Nanobody mutations at the surface of a helix-turn-helix domain protein

The binder, a nanobody (VHH), covers a mostly helical surface of a helix-turn-helix domain protein from Mucisphaera calidilacus, where nonpolar side chains lie among polar and charged ones. All structures and binding effects described here are computed, and none has been measured.

Target sequence: MSLAQWASGVTMSAADGRERFPVPRQIVTELDLNEFLAVAEDLTTRRHLNANLRRYLSTISILIVEYQQREGYLSKHTATGVEALKLLKQSNHLTQQDLAEILQTSRSNVGRILTQKGRITADHARRLADHFQLRADLFLE

Starting binder sequence: DVQLQESGGGLVQAGGSLRLSCAASGSISGFFLTGWWRQAPGKEREFVARIILRDKKALADSVKGRFTISIDSAENTLALQMNRLKPEDTAVYYCFAVKYDLYWGQGTQVTVSS

This is the structural model for those sequences.
Amino acid sequence: MSLAQWASGVTMSAADGRERFPVPRQIVTELDLNEFLAVAEDLTTRRHLNANLRRYLSTISILIVEYQQREGYLSKHTATGVEALKLLKQSNHLTQQDLAEILQTSRSNVGRILTQKGRITADHARRLADHFQLRADLFLE
Amino acid sequence: DVQLQESGGGLVQAGGSLRLSCAASGSISGFFLTGWWRQAPGKEREFVARIILRDKKALADSVKGRFTISIDSAENTLALQMNRLKPEDTAVYYCFAVKYDLYWGQGTQVTVSS
């Protein structure tokens, strides 16, 4: 599969023709997830699924499961929204200034949030969710 | 590898109810898309219902309002509640589930007598 096919979708052989499907890629956003879930739904409601489509389904399914496991990992290893934020800061090598820019607040306020002397607001959670492509409720108490 | 096992099939009079269950080796909660197909004697397989882990459910038009699909968290199974059964619902019912691949159960017979 060429890189040019990534831009225009993937043509897959069907029983009596060719169909276009999204190029498999890492699922990062809810939009990505919904796109590949819709394809999985379509494929699993067909009476016939040839070997090529079966392999394509398996490929996107691996990507869907990976996304779900990443979401579950954050919930499992963090007891608070601040702990989730600290984990993401560390794993993405972000500074307090980087977080201030993401949250559109001062670096000092980020410091207060990280030391639990301030709180993550709903607006902060939404901005974090948009930036990291995660659910906002991971950051809320 | 993955094994799906259906249960709850049987003989029931028209108008009656049955509840089918599907268990996976491991856990049904690890599958993002699960559902049911059925096949009557001499006919092609027919989609019945599916559920996506984001609580998105769909049912075939022929069973809407009579059948309900759900995840039973107490038993960790996929369930199909079938109410107001008709003789045309007579079929072998197959569970399917998707995780890293598409898996099928061996089927359970449902027979609806008039």

Numbering runs sequentially along each chain and follows no antibody scheme. Initially, the binder's CDR1 loop covers target Leu37 and Ala40, CDR2 faces target Glu41, and CDR3 follows the helix from target Arg54 to Gln69. Framework residues meet target Thr44 to Arg47. All mutations are in the binder, and each candidate is built on and compared with the reference, the best design so far.

1. With p.Phe32Leu/p.Tyr100Phe/p.Leu102Ile, predicted binding is greatly reduced. In the reference, CDR1 Phe32 fills a largely nonpolar patch formed by target Leu37, Ala40, Ser61, Ile64 and Val65. In CDR3, Tyr100 rests on target Ile62 and Val65, and Leu102 on target Leu57. The mutations keep these positions hydrophobic, yet no reliable binding mode emerges. Altered shape may be responsible, but the three effects cannot be separated.

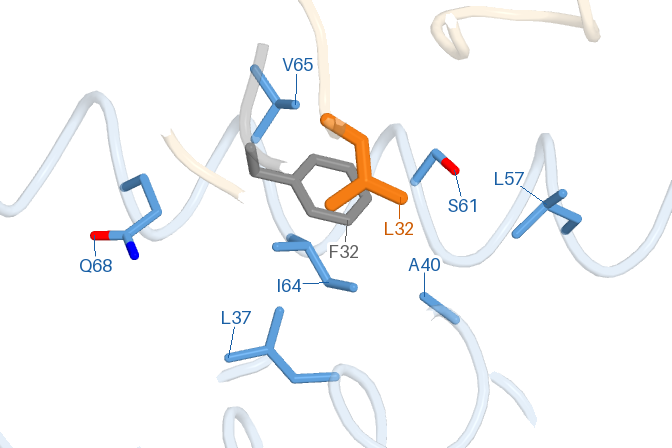
Mutation p.Phe32Leu near target Leu37, Ala40, Ile64 and Val65, with the old side chain gray, the new one orange and target residues blue. The close-ups each come from a single predicted structure, whose polar contacts are dashed; the description keeps to bonds found in a majority of the models.

2. Candidate p.Arg50Ser/p.Leu53Tyr/p.Tyr100Phe ranks about level with the reference, which is kept. In CDR2, Ser50 gives up the arginine's salt bridge to target Glu41, while Tyr53 extends a marginal contact with target Gln68 into packing against target Leu33, Leu37 and Gln68. Phe100 loses the hydrogen bond to target Gln69 but keeps its nonpolar contacts. Gains may offset losses, although the hydroxyl at 100 appears dispensable.

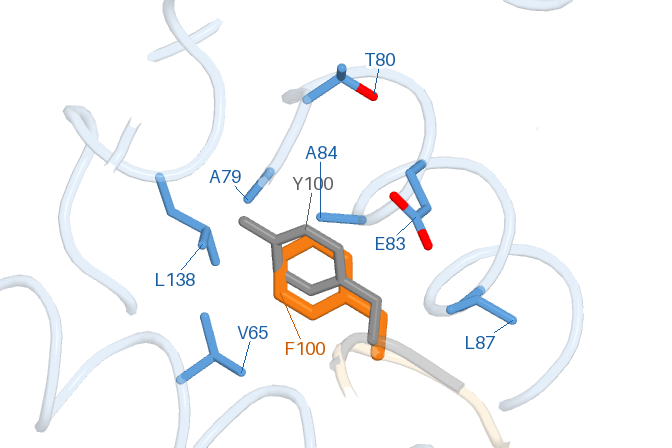
Mutation p.Tyr100Phe near target Val65, Ala79, Ala84 and Leu87, with the old binder superimposed on the new pose.

3. Computed binding goes down sharply with p.Tyr100Thr/p.Asp101Ser/p.Leu102Arg. These CDR3 mutations remove the ring over target Ile62 and Val65, eliminate the salt bridge from Asp101 to target Arg54, and put a charge where leucine met target Leu57. The binder has no dependable placement, and any of the three could contribute.

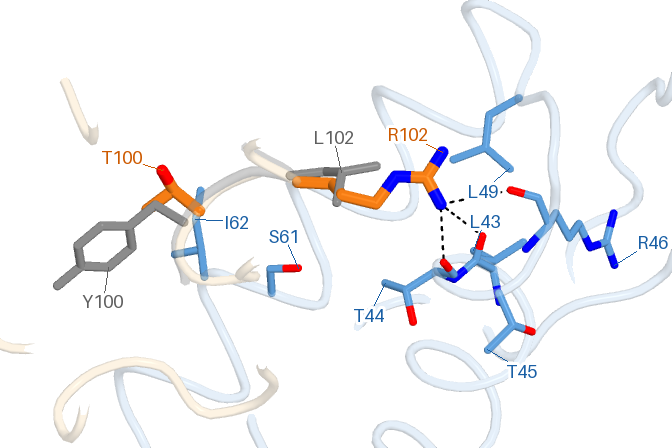
Mutations p.Tyr100Thr and p.Leu102Arg, shown with target Leu43 to Arg46, Leu49, Ser61 and Ile62.

4. The single mutation p.Leu33Tyr is predicted to destabilize the complex severely. Binder Leu33, in CDR1, sits against target Ala40 and Thr44, and with tyrosine there the complex cannot be modelled convincingly. These small target residues probably bring the helix too close to accommodate a long, rigid ring.

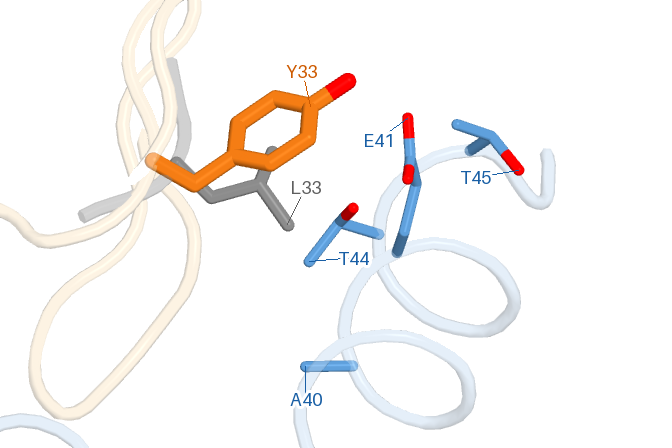
Mutation p.Leu33Tyr beside target Ala40, Glu41, Thr44 and Thr45.

5. Candidate p.Phe32His ranks far lower and yields no trustworthy pose. Histidine is aromatic, but smaller and more polar than phenylalanine. It likely covers target Leu37, Ile64 and Val65 less well, while burying ring nitrogens that need hydrogen-bond partners.

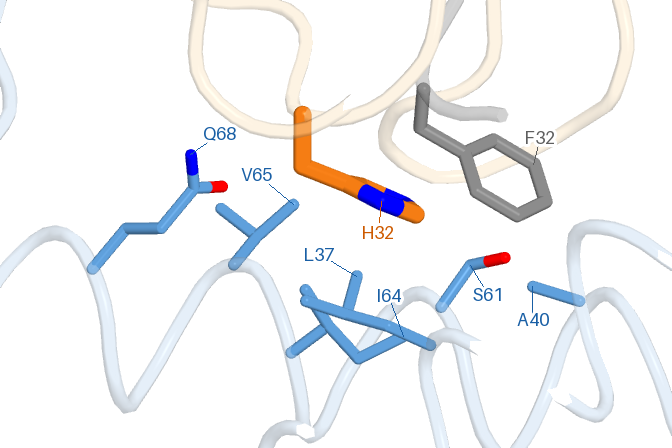
Mutation p.Phe32His among target Leu37, Ala40, Ser61, Ile64 and Val65.

6. For p.Phe32Val/p.Arg54Ser/p.Leu102Tyr, predicted binding is much reduced and the binder's placement is uncertain. Valine offers far less surface than Phe32, serine cannot replace the salt bridge from CDR2 Arg54 to target Glu30, and tyrosine adds bulk where Leu102 met target Leu57. The result is consistent with a need for a large ring at 32, without isolating that cause.

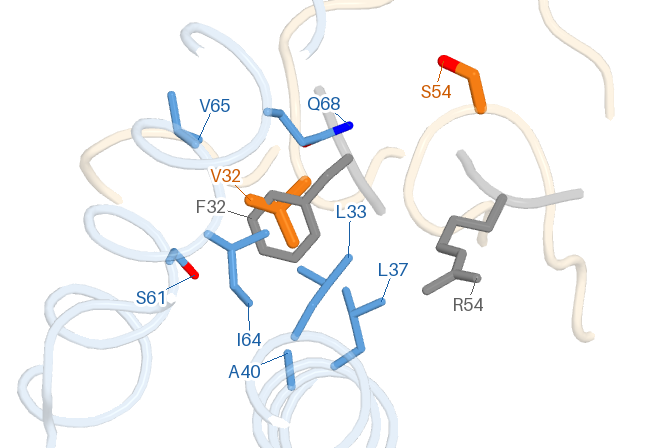
Mutations p.Phe32Val and p.Arg54Ser, shown with target Leu33, Leu37, Ala40, Ile64 and Val65.

7. Mutation p.Tyr100Ala alone makes computed binding go down steeply, leaving no credible complex. Alanine can still offer a backbone hydrogen bond to target Ser58, but it lacks the ring that covers target Ile62 and Val65. Since phenylalanine is tolerated in candidate 2, the ring seems to be the essential feature.

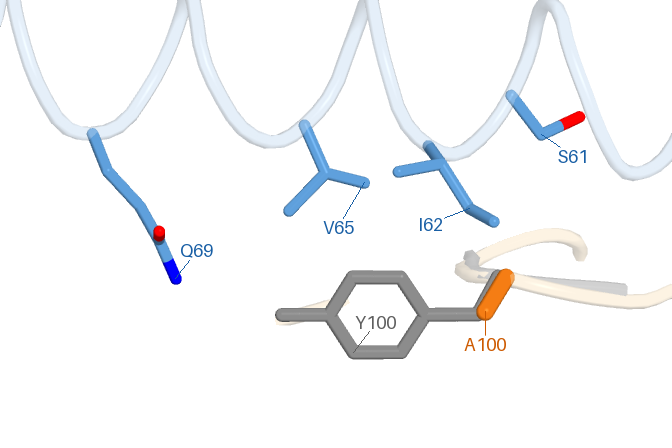
Mutation p.Tyr100Ala facing target Ser61, Ile62, Val65 and Gln69.

8. Predicted binding is essentially unchanged by p.Arg50His/p.Phe96Leu/p.Asp101Gln, and the mutations are not retained. His50 meets target Glu41 through a hydrogen bond in place of a salt bridge. In CDR3, Leu96 only grazes target Thr44, which phenylalanine covered, and Gln101 has no lasting partner. Binder Trp37 also loses its hydrogen bond to the backbone of target Thr44. New links, including a salt bridge from binder Arg54 to target Glu71, may compensate.

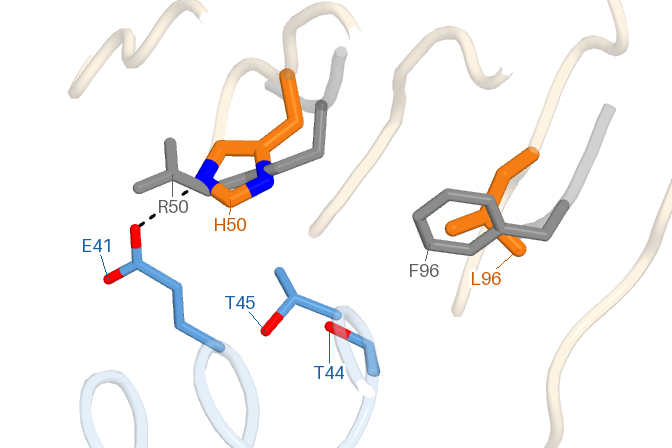
Mutations p.Arg50His and p.Phe96Leu near target Glu41, Thr44 and Thr45.

9. Candidate p.Asp101Trp ranks much the same as the reference and is set aside. Tryptophan trades the salt bridge with target Arg54 for packing against target Ser58, and binder Leu102 loses its backbone hydrogen bond to that arginine. Together with candidate 8, this suggests that the salt bridge contributes little, as is common for exposed ion pairs.

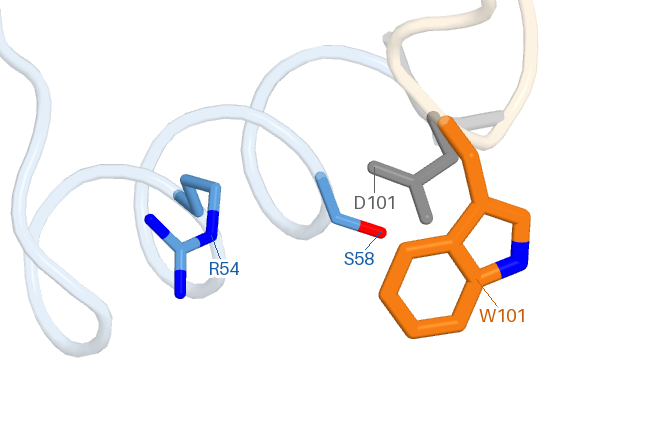
Mutation p.Asp101Trp beside target Arg54 and Ser58.

10. With p.Lys99His, predicted binding is improved, and this candidate becomes the reference. CDR3 Lys99 only brushed target Ser61, Ile62 and Val65, whereas histidine settles against target Val65 and Thr78. Binder Phe31 now reaches target Thr78, binder Arg54 hydrogen-bonds to the backbone of target Tyr73, and binder Tyr100 gains contact with target Ala79 while losing its bond to Gln69. A compact, mostly neutral ring probably suits this site better than a flexible, charged chain, helping to draw in the neighboring target loop.

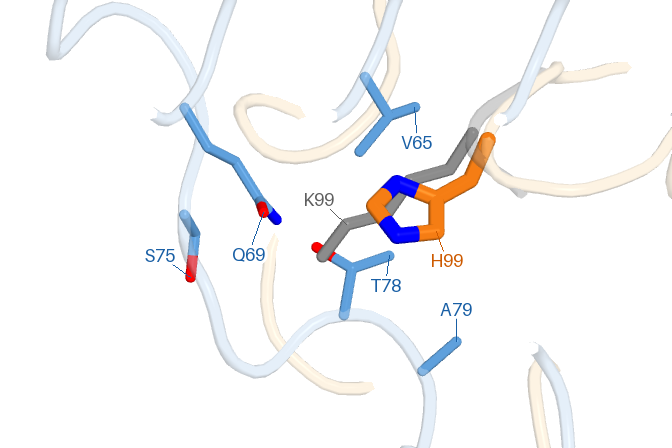
Mutation p.Lys99His near target Val65, Thr78 and Ala79, with the old binder superimposed on the new pose.

11. Candidate p.Gly30Ser/p.Phe32Tyr/p.Lys56Arg ranks alongside the His99 reference without replacing it. CDR1 Ser30 turns a faint contact into packing on target Ser75 and a hydrogen bond to target Thr78. Tyr32 keeps the phenylalanine's contacts, reaches target Leu74 and hydrogen-bonds to target Ser61. CDR2 Arg56 bonds to target Asn34, where lysine had no regular partner. However, binder Arg54 and Tyr100 lose their bonds to target Tyr73 and Ser58, respectively, which may cancel the gains.

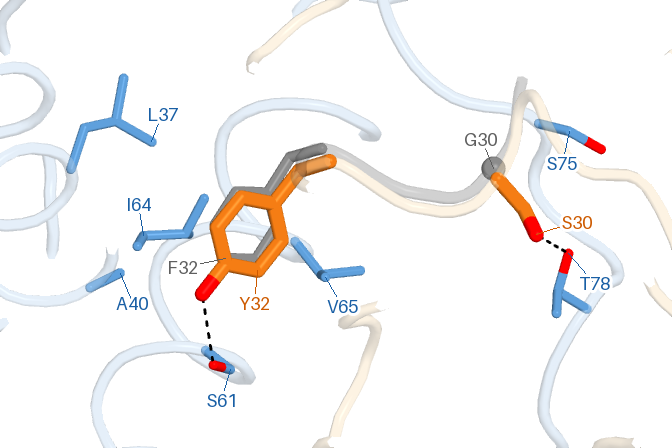
Mutations p.Phe32Tyr and p.Gly30Ser with target Leu37, Ser61, Val65, Ser75 and Thr78.

12. The combination p.Ile52Lys/p.Asp101Trp/p.Leu102Ala is predicted to destabilize the complex strongly, and no well-defined pose remains. Lysine introduces a charge where CDR2 Ile52 lay against target Leu37 and Glu41, and alanine removes most of the side chain that met target Leu57. Trp101 is tolerated on the earlier reference in candidate 9, so the other two mutations are the likelier causes.

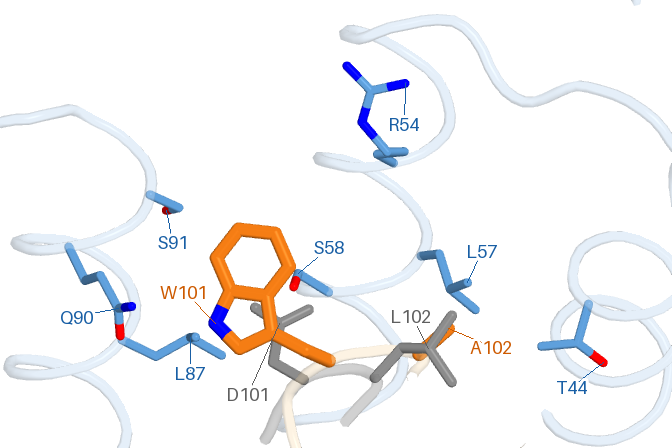
Mutations p.Asp101Trp and p.Leu102Ala, shown with target Arg54, Leu57, Ser58 and Leu87.

13. Computed binding goes up with p.Phe32Tyr/p.Arg50Leu/p.Ala58Lys, and all three are carried forward with His99. Tyr32 again preserves the nonpolar contacts and adds a hydrogen bond to target Ser61. Leu50 surrenders the salt bridge to target Glu41 and makes only slight contact. CDR2 Lys58 takes over that bridge from a position where alanine had no steady partner, and binder Lys56 also pairs with the glutamate. This rearrangement of charge may help, but no mutation can be credited individually, and Tyr32 also appears in the neutral candidate 11.

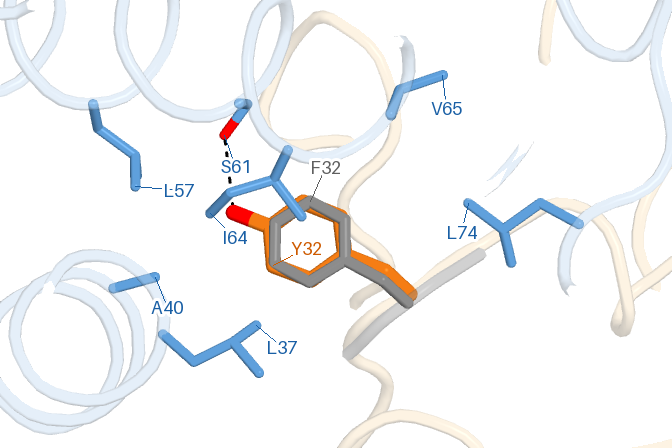
Mutation p.Phe32Tyr among target Leu37, Ala40, Ser61, Ile64, Val65 and Leu74.

14. Mutation p.Lys58Arg leaves predicted binding about where it was, so lysine stays. Arginine maintains the salt bridge to target Glu41 and adds contact with target Thr45. Either long, positive side chain appears adequate here.

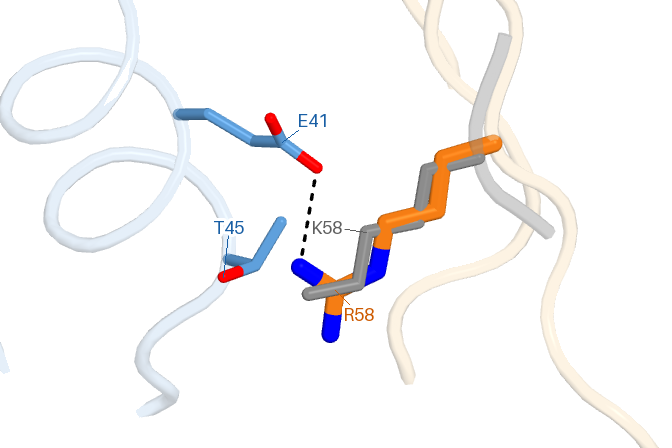
Mutation p.Lys58Arg beside target Glu41 and Thr45.

15. Candidate p.Leu50Lys ranks lower and is not adopted. Unlike the loosely engaged leucine, Lys50 lies against target Glu41 and Thr45 and hydrogen-bonds to the glutamate's backbone, but it forms no salt bridge. Other contacts shift, with binder Leu53 replacing Ile52 against target Leu37. Arginine is acceptable at 50 in the starting design, so positive charge alone is an unlikely explanation. More plausibly, another cation is unfavorable once binder Lys56 and Lys58 already surround the glutamate.

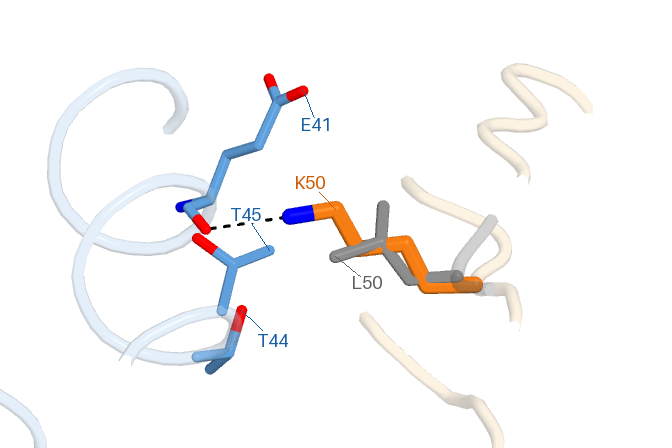
Mutation p.Leu50Lys near target Glu41, Thr44 and Thr45.

The best design overall is candidate 13, carrying p.Phe32Tyr/p.Arg50Leu/p.Ala58Lys/p.Lys99His. It ranks far higher than the starting binder, and its interface is predicted with confidence.

Final binder sequence: DVQLQESGGGLVQAGGSLRLSCAASGSISGFYLTGWWRQAPGKEREFVALIILRDKKKLADSVKGRFTISIDSAENTLALQMNRLKPEDTAVYYCFAVHYDLYWGQGTQVTVSS

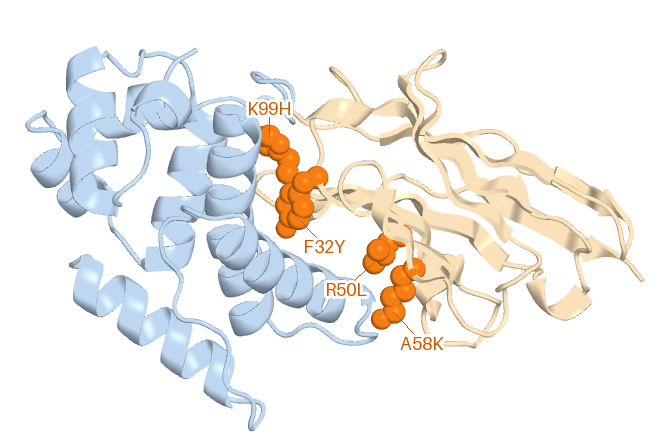
The whole final complex, with the target pale blue, the binder pale orange and side chains that differ from the start as orange spheres.

On this target, the predictions favor large aromatic rings at binder positions 32 and 100. Phenylalanine or tyrosine at 32 fills the patch between target Leu37 and Val65. Either ring also serves at 100, where the final tyrosine contacts target Ile62, Val65, Ala79, Ala84, Leu87 and Leu138. Leucine is preferred to tyrosine at 33, and histidine to lysine at 99. Target Glu41 is well served by lysine or arginine at binder position 58, together with Lys56 and a neutral residue at 50. Position 101 accepts varied side chains.

The predictions disfavor smaller or imidazole side chains at 32, loss of the ring at 100, added bulk at 33, and lysine at 50 alongside Lys58. Binder Ile52 and Leu102 seem worth keeping, although they are changed only in combinations. The framework contacts of binder Trp37, Glu44, Arg45 and Phe47 with target Thr44 to His48 complete the modelled interface, but their importance is untested.